Biochemist: The target is a DUF2283 domain-containing protein, or possibly one domain of it: MKISYDPTVDALYIRFIEGPAECEVIRLNDRVAVNIGPGEQVVGIEVLDASEMLEGLKEHKIRLENLVAVS

The starting binder is an antibody Fv, with heavy chain (HC) and light chain (LC) each numbered sequentially: VH: EVQLVESGGGLVQPGGSLRLSCAASGFTLSDYWMSWVRQAPGKGLEWVSVIKSDWVLLYADSVKGRFTISRHNSKNTLYLQMNSLRAEDTAVYYCARVDKYALVWGQGTTVTVSS VL: DIVMTQSPSFLSASVGDRVTITCRASQGLKNKRLAWYQQKPGKAPKLLIYAASTLESGVPSRFSGSGSGTEFTLTISSLQPEDFATYYCQQFDYFTEITFGQGTKLEIK

The predicted pose of the binder on its target:
Amino acid sequence: MKISYDPTVDALYIRFIEGPAECEVIRLNDRVAVNIGPGEQVVGIEVLDASEMLEGLKEHKIRLENLVAVS
Amino acid sequence: EVQLVESGGGLVQPGGSLRLSCAASGFTLSDYWMSWVRQAPGKGLEWVSVIKSDWVLLYADSVKGRFTISRHNSKNTLYLQMNSLRAEDTAVYYCARVDKYALVWGQGTTVTVSS
Amino acid sequence: DIVMTQSPSFLSASVGDRVTITCRASQGLKNKRLAWYQQKPGKAPKLLIYAASTLESGVPSRFSGSGSGTEFTLTISSLQPEDFATYYCQQFDYFTEITFGQGTKLEIK
Repeated sequence: MKISYDPTVDALYIRFIEGPAECEVIRLNDRVAVNIGPGEQVVGIEVLDASEMLEGLKEHKIRLENLVAVS
Repeated sequence: EVQLVESGGGLVQPGGSLRLSCAASGFTLSDYWMSWVRQAPGKGLEWVSVIKSDWVLLYADSVKGRFTISRHNSKNTLYLQMNSLRAEDTAVYYCARVDKYALVWGQGTTVTVSS
Repeated sequence: DIVMTQSPSFLSASVGDRVTITCRASQGLKNKRLAWYQQKPGKAPKLLIYAASTLESGVPSRFSGSGSGTEFTLTISSLQPEDFATYYCQQFDYFTEITFGQGTKLEIK
């Protein structure tokens, strides 16, 4: 699983699957969507306007609990 | 300096295939969303495809199932594989980098599909 | 899908004129998802304005953008000879599509 922030579009992406996938998008609201790949596999979750919506993102102050970041 | 240079356009018969390339310089292509946009002669701009970093591939309905967007990170190059080409695919194809919900454009390469 | 409609499709004007081009979205947009481009024949589009009203670096200050929601406007305060071109608005629906207006051709009267 990879969590990434793209500052060029101000989006946070949570990827569950390795490699690129052709997706269909299920929009939850104006800022949040789920990407669905072949066989209805969940590819990832996208959060737009992430710096406005997610506290601490711009400051790089994200807490990890029971997780180890891989360098 | 950011540069995008497209190549691989040409004349092809209907039903044929072409692969377009877009060489990127001045930035790391895999750090950005990349898009293809086309423009038929005398017509407006039409979005074709986007690759969101290295994850999500989206296509316009008009090309879905026929075109494939991809990239080669070590070559810093974006590709568009175009199969089952039709006359209505005739256009200038632009490679573009997504930046702040706007596009930074390449120079374009011309694809002509005719007998 | 979000449909972008520009008006007018064609505009004839003289050097020194003030020109306004309107772009209407079929759904409300956030301002940062709206851009304006200038395109001259045989050339790639050039970014003028992003985030509805932010002028791109190196673009003359006679260009300005405004609007929110469903209606956006590009204004050229005093036309110069190099401003005769086709203009496009663009929205970025990050989830589903990038959509362009049909274009506005601005010609010399």

What is the site like?

Structural biologist: The target offers strand residues, including Tyr13, Val25, Glu46 and Leu48, and loops around Val9, Ala21 and Asp30. Every structure and outcome here is a computed prediction, with no measurement behind it.

Biochemist: The first design swaps HC leucine 58 to arginine, in CDR-H2, where the leucine rests against target Cys23. Is predicted binding stronger or weaker?

Structural biologist: Weaker. The model cannot place the complex reliably, but a long, charged side chain may fit poorly there. The start remains our baseline, the best design so far.

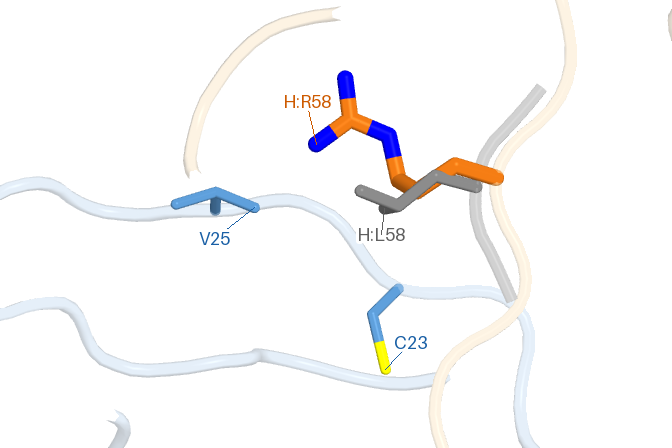
HC leucine 58 to arginine near target Cys23 and Val25, with the old side chain gray, the new orange and the target blue. Each close-up shows one of several predicted models, with close polar atoms joined by dashes; the text counts only contacts that most of the models share.

Biochemist: Next are HC valine 56 to tyrosine, leucine 58 to asparagine and aspartate 99 to serine, with LC lysine 30 to valine. On the target, Val56 touches Cys23 and Asn35, Leu58 touches Cys23, Asp99 grazes Thr8, and Lys30 sits near like-charged Arg31. Should I expect better binding?

Structural biologist: No, expect a decline. Without a dependable pose, no single swap can be blamed.

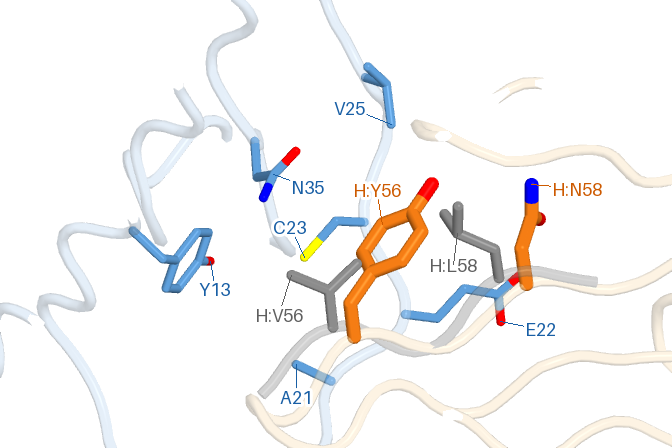
HC valine 56 to tyrosine and leucine 58 to asparagine, near target Cys23 and Asn35.

Biochemist: Now HC leucine 58 to asparagine comes with HC tyrosine 101 to phenylalanine. That CDR-H3 tyrosine touches target Val9 and hydrogen-bonds to its backbone. Does the pair weaken or strengthen predicted binding?

Structural biologist: It strengthens it, and becomes the baseline. Asn58's amide hydrogen-bonds to the target's Cys23 backbone, which leucine's side chain cannot do. Phe101 loses the hydroxyl's bond but still touches Val9. HC Ser53 also gains a bond to target Asp6, and HC Asp54 replaces Trp55 against target Tyr13 and Arg15. Better anchoring of CDR-H2 may explain the gain, though neither swap is isolated.

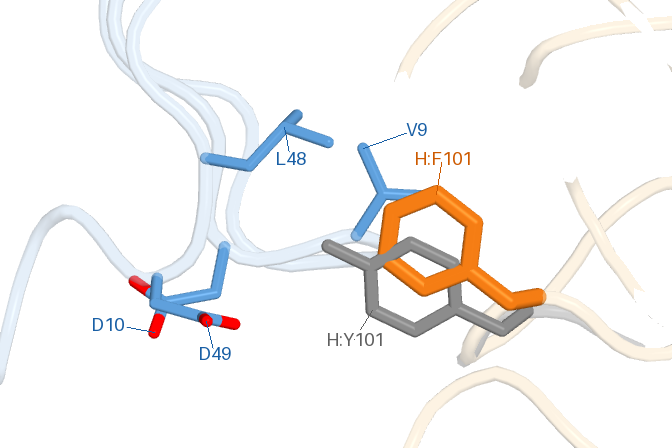
HC tyrosine 101 to phenylalanine, near target Val9 and Leu48.

Biochemist: Consider HC aspartate 31 to glutamate, leucine 57 to valine and asparagine 58 to serine, plus LC tyrosine 94 to asparagine. Leu57 pairs backbones with target Ala21 and Cys23, Asn58 bonds to Cys23, and Asp31 and Tyr94 now only brush the target. How does predicted affinity compare?

Structural biologist: It falls far short of the baseline, with no trustworthy pose. Serine may be too short to keep Asn58's bond.

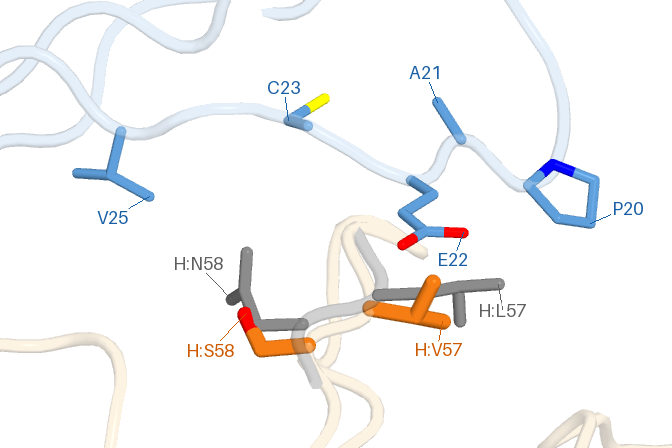
HC leucine 57 to valine and asparagine 58 to serine, near target Ala21 and Cys23.

Biochemist: Take HC aspartate 31 to glycine, tyrosine 32 to asparagine and leucine 57 to glutamine, with LC tyrosine 94 to phenylalanine. Tyr32 leans on target Thr8, and the others sit as before. Stronger or weaker in the model?

Structural biologist: Weaker, and the placement is uncertain. Losing the ring against Thr8 is one possible cost.

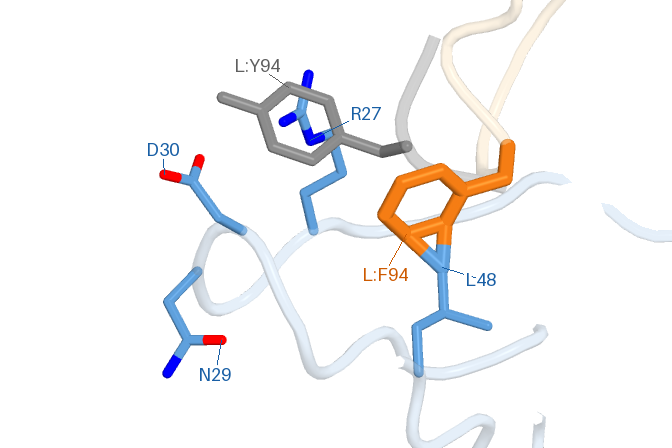
LC tyrosine 94 to phenylalanine, near target Asp30 and Leu48.

Biochemist: Then HC serine 53 to glycine, with LC arginine 33 to isoleucine, aspartate 93 to lysine and phenylalanine 95 to serine. Their respective target partners are Asp6, Asp49, Arg27 and a patch including Val25, Val32, Ala33 and Leu48. Is a boost likely?

Structural biologist: No, a decline is predicted. The pose is unresolved, but these swaps remove salt-bridging partners, could put lysine beside Arg27, and strip the ring from a largely hydrophobic patch.

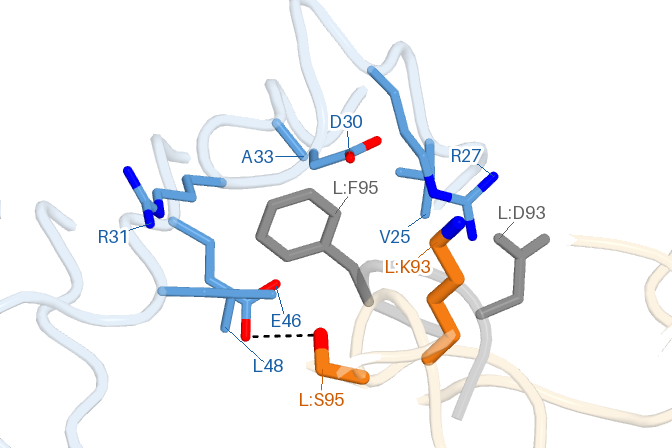
LC phenylalanine 95 to serine and aspartate 93 to lysine, near target Val25, Arg27 and Leu48.

Biochemist: What about HC valine 56 to threonine and leucine 57 to alanine, with LC lysine 32 to isoleucine and phenylalanine 95 to tryptophan? Val56 and Leu57 line the target around Cys23, Lys32 salt-bridges to target Asp49 and Glu52, and Phe95 covers its patch. Does modelled binding weaken or strengthen?

Structural biologist: It weakens, and no convincing arrangement emerges. Isoleucine cannot make those salt bridges, and tryptophan might crowd the patch.

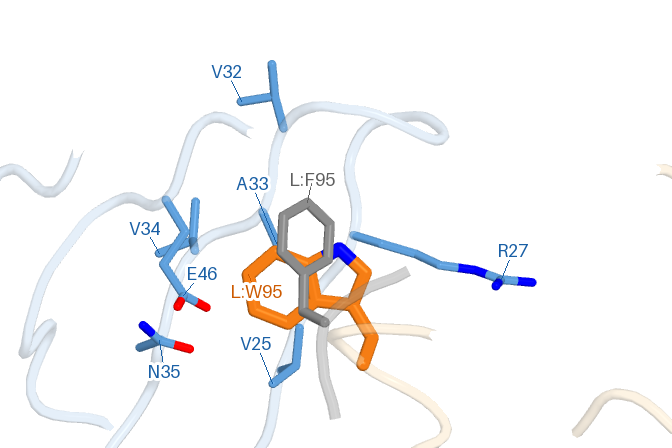
LC phenylalanine 95 to tryptophan, overlaid on the earlier design's pose near target Val25, Val32 and Ala33.

Biochemist: Next, all in HC: leucine 29 to phenylalanine, tryptophan 33 to arginine, serine 53 to threonine and leucine 57 to isoleucine. Leu29 has no steady partner. Trp33 touches target Val9 and bonds to Tyr13, Ser53 bonds to Asp6, and Leu57 makes its backbone pairing. How does this compare?

Structural biologist: It is predicted to outperform the baseline, and all four swaps carry forward. Arg33 keeps the Val9 contact and Tyr13 bond while adding a salt bridge to target Glu46. Thr53 keeps the Asp6 bond and adds packing, Ile57 preserves the pairing, and Phe29 stays uninvolved. The salt bridge is a plausible contributor, though the swaps came together.

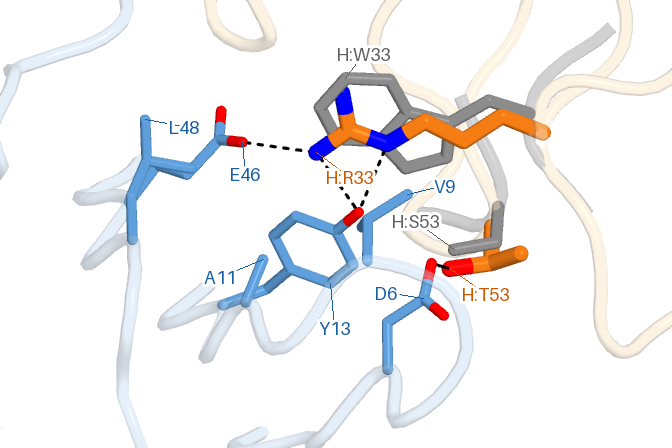
HC tryptophan 33 to arginine and serine 53 to threonine, near target Asp6, Tyr13 and Glu46.

Biochemist: Now HC tyrosine 59 to glutamine and aspartate 99 to phenylalanine. Tyr59 lies against target Glu22, while Asp99 skims Thr8 and Val9. Stronger or weaker by prediction?

Structural biologist: Weaker. Gln59 hydrogen-bonds to Glu22, and Phe99 finds no lasting contact. The new bond may not repay the lost ring packing.

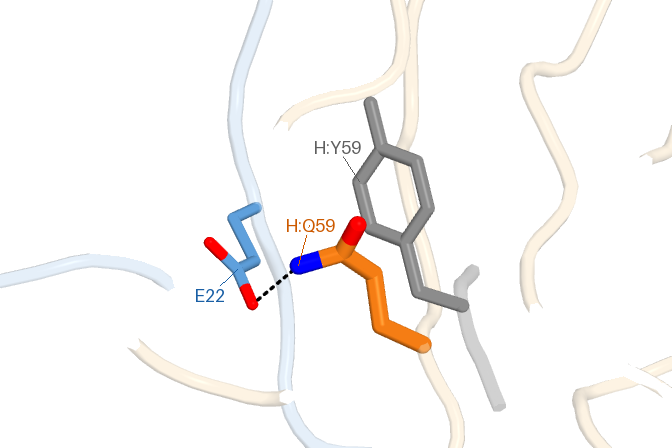
HC tyrosine 59 to glutamine, beside target Glu22.

Biochemist: Try HC arginine 33 to isoleucine, valine 56 to leucine and isoleucine 57 to tyrosine, with LC lysine 30 to histidine. Arg33, Val56 and Ile57 hold the contacts described, and Lys30 now salt-bridges to target Asp30. Should I expect a boost?

Structural biologist: No, expect a drop. Ile33 keeps only target Val9, and His30 loses the salt bridge. Leu56 shifts toward target Tyr13 and Glu46, while Tyr57 touches Glu22 but loses the backbone pairing. The added packing apparently cannot replace those polar links.

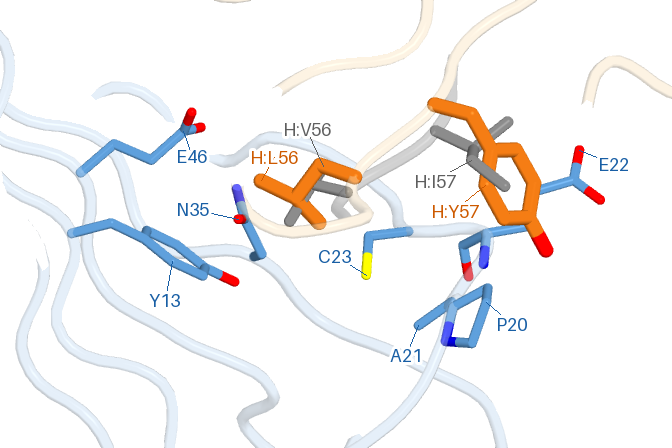
HC valine 56 to leucine and isoleucine 57 to tyrosine, near target Tyr13, Glu22 and Cys23.

Biochemist: Here is LC leucine 29 to phenylalanine alone, at a CDR-L1 position with no regular target contact. Does it weaken or strengthen computed binding?

Structural biologist: It weakens it. Phenylalanine makes no steady contact either, so the contacts offer no explanation.

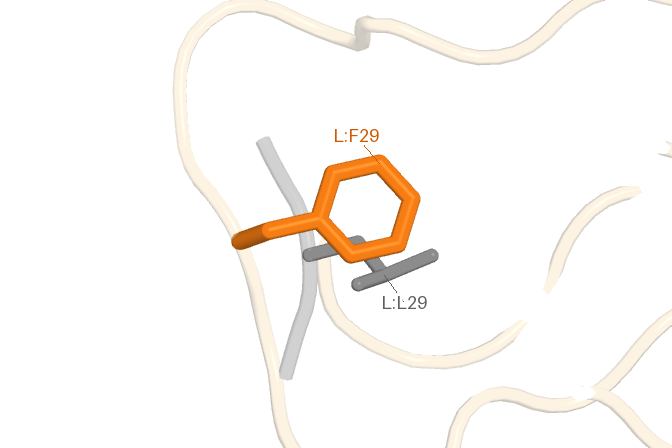
LC leucine 29 to phenylalanine, with no target residue near enough to show.

Biochemist: Next come HC aspartate 54 to valine and tyrosine 59 to asparagine, with LC phenylalanine 95 to valine and threonine 96 to tyrosine. Asp54 meets target Tyr13 and Arg15, Tyr59 meets Glu22, Phe95 spans its patch, and Thr96 touches Val25. How does predicted affinity compare?

Structural biologist: It falls short. Val54 loses packing against target Arg15 but keeps a backbone bond, and Asn59 bonds to Glu22. Val95 and Tyr96 reach only Val25, so leaving most of the patch uncovered is a likely cost.

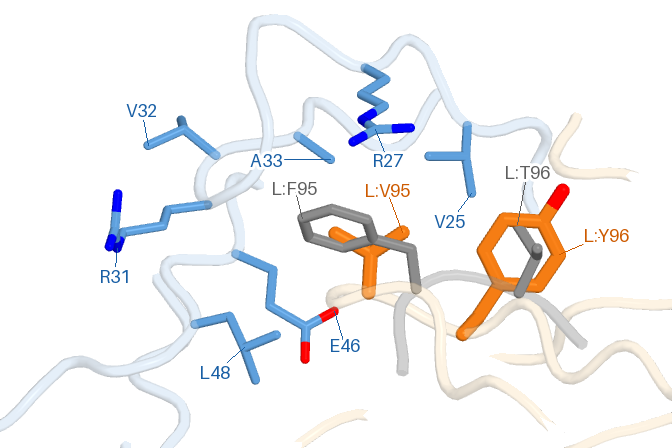
LC phenylalanine 95 to valine and threonine 96 to tyrosine, near target Val25, Ala33 and Leu48.

Biochemist: Then HC arginine 33 to histidine, threonine 53 to arginine and aspartate 54 to serine, with LC tyrosine 94 to isoleucine. The HC trio engages target Glu46, Asp6 and Arg15 respectively, and Tyr94 now touches Val9 and Leu48. Stronger or weaker in the model?

Structural biologist: Much weaker. Arg53 gains a salt bridge to target Asp6, but His33 disengages, Ser54 loses the Arg15 packing, and Ile94 keeps only Leu48. HC contacts with target Thr8 and the LC Arg33 bridge to Asp49 also go, suggesting broad loosening.

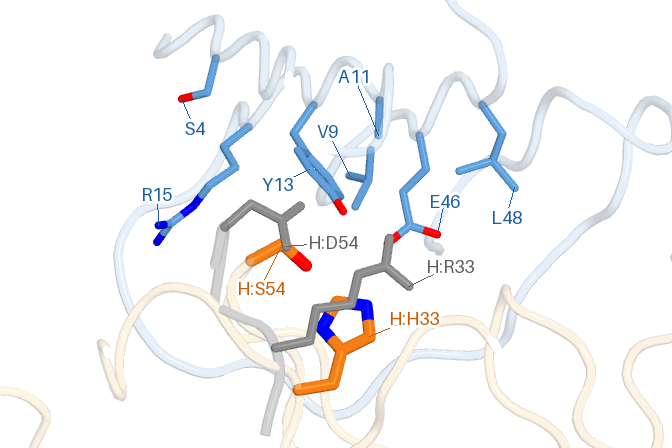
HC aspartate 54 to serine and arginine 33 to histidine, near target Tyr13, Arg15 and Glu46.

Biochemist: Consider HC arginine 33 to lysine, isoleucine 57 to leucine, asparagine 58 to glycine and tyrosine 59 to methionine. Arg33 bridges to target Glu46, and the rest follow the target from Ala21 to Cys23. Is a boost likely?

Structural biologist: No, expect a steep decline, with no reliable pose. Lysine keeps the charge but may not reproduce arginine's hydrogen bonding, and glycine has no side chain to bond with Cys23.

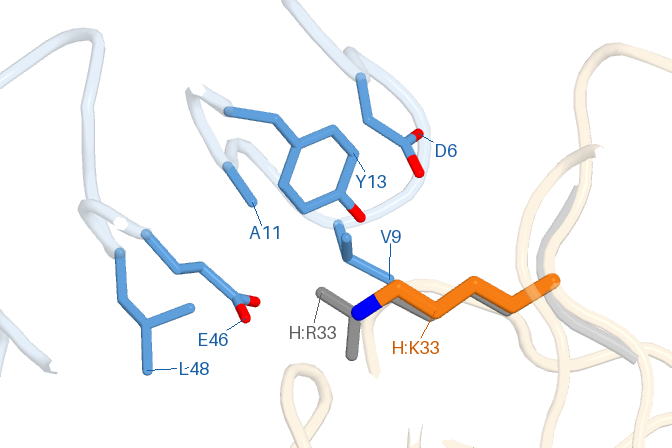
HC arginine 33 to lysine, overlaid on the earlier design's pose near target Val9, Tyr13 and Glu46.

Biochemist: Now HC valine 98 to isoleucine and aspartate 99 to glutamate, with LC tyrosine 94 to glycine and threonine 96 to serine. The HC pair grazes target Thr8 and Val9, Tyr94 touches Val9 and Leu48, and Thr96 touches Val25. Does predicted binding weaken or strengthen?

Structural biologist: It strengthens, giving a new baseline. All four new residues make only glancing contact, but HC Phe101 regains target Val9 and LC Lys32 bridges to target Asp49. A trimmer CDR-L3 may let neighboring loops settle.

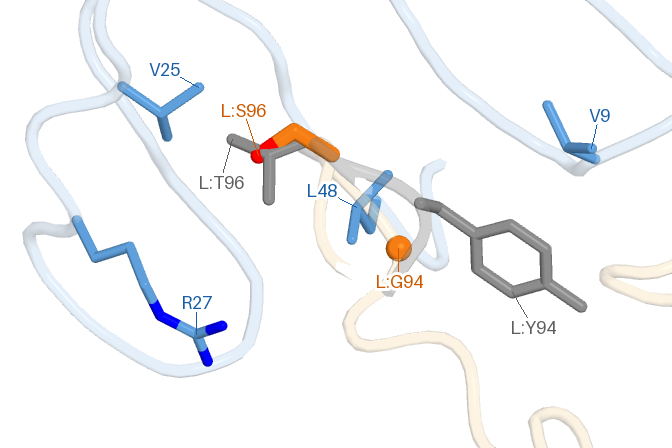
LC tyrosine 94 to glycine and threonine 96 to serine, near target Val9, Val25 and Leu48.

Biochemist: What of HC threonine 53 to glutamate alone? The threonine hydrogen-bonds to target Asp6. How does it compare?

Structural biologist: Predicted affinity falls far below the baseline. Glu53 salt-bridges to target Lys2 instead, while HC Tyr32 loses target Thr8 and HC Arg33 loses Val9 and Tyr13. Repulsion from Asp6, or the extra length, probably displaces the loops.

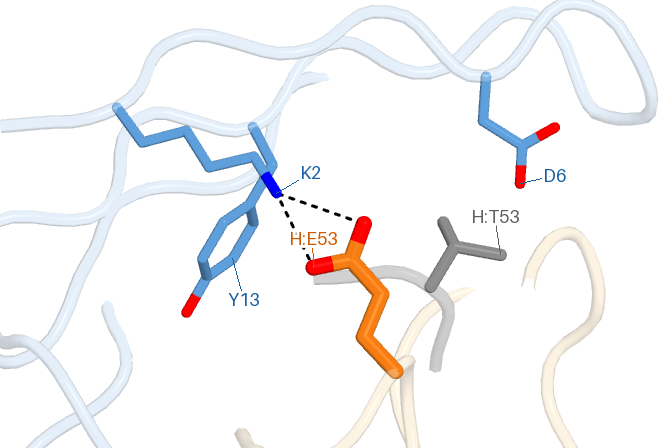
HC threonine 53 to glutamate, near target Lys2, Asp6 and Tyr13.

Biochemist: Take LC phenylalanine 92 to tyrosine, in CDR-L3, where the phenylalanine has no stable target contact. Stronger or weaker by prediction?

Structural biologist: Stronger, so it is kept. Tyr92 makes no steady contact either. LC Lys30 gains packing with target Asp30 and LC Lys32 loses packing with Asp49, which does not clearly explain the gain.

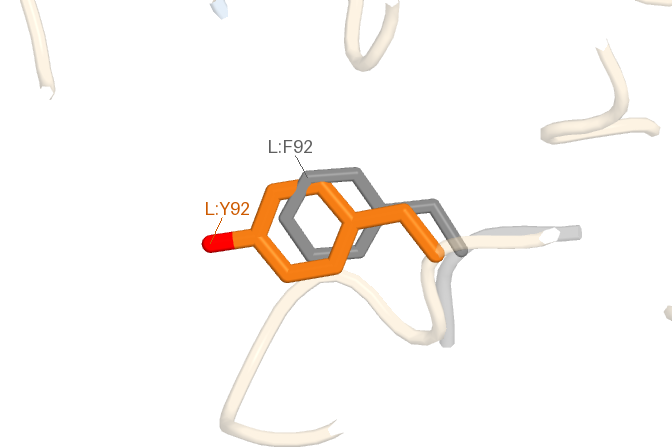
LC phenylalanine 92 to tyrosine, with no target residue within drawing range.

Biochemist: Which design is best overall?

Structural biologist: That last one, predicted to bind far better than the start, with a confidently modelled interface: VH: EVQLVESGGGLVQPGGSLRLSCAASGFTFSDYRMSWVRQAPGKGLEWVSVIKTDWVINYADSVKGRFTISRHNSKNTLYLQMNSLRAEDTAVYYCARIEKFALVWGQGTTVTVSS VL: DIVMTQSPSFLSASVGDRVTITCRASQGLKNKRLAWYQQKPGKAPKLLIYAASTLESGVPSRFSGSGSGTEFTLTISSLQPEDFATYYCQQYDGFSEITFGQGTKLEIK

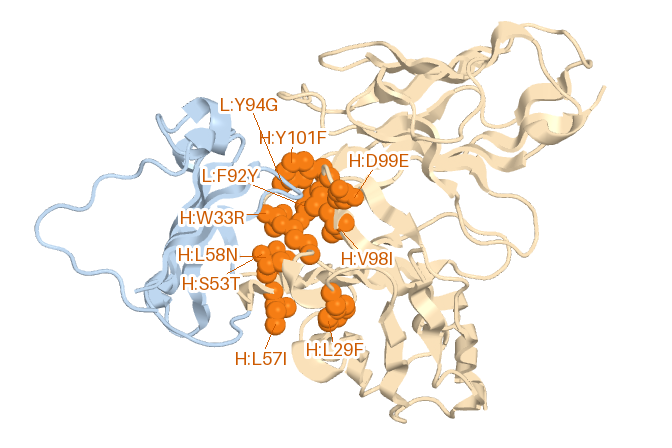
The final complex, with the target pale blue, the binder pale orange and side chains changed from the start as orange spheres.

Biochemist: So what does this target want from a binder?

Structural biologist: The predictions favor a CDR-H2 whose backbone, at HC Trp55 and Ile57, pairs with target Ala21 and Cys23, supported by asparagine at 58 and a ring at 59. They favor a small hydroxyl side chain at HC 53 for target Asp6, and positive HC Arg33 and Lys52 for target Glu46. The aromatic HC Tyr32 and Phe101 cover target Thr8 and Val9.

On LC, they favor Phe95 across the target's hydrophobic patch, perhaps with small neighbors. Complementary charges surround it: LC Lys30, Arg33 and Asp93 face target Asp30, Asp49 and Arg27.

Avoid glutamate at HC 53, arginine at HC 58 and phenylalanine at LC 29, each predicted to hurt alone. Replacing HC Arg33 or LC Phe95 also looks risky, though that evidence comes from combined swaps.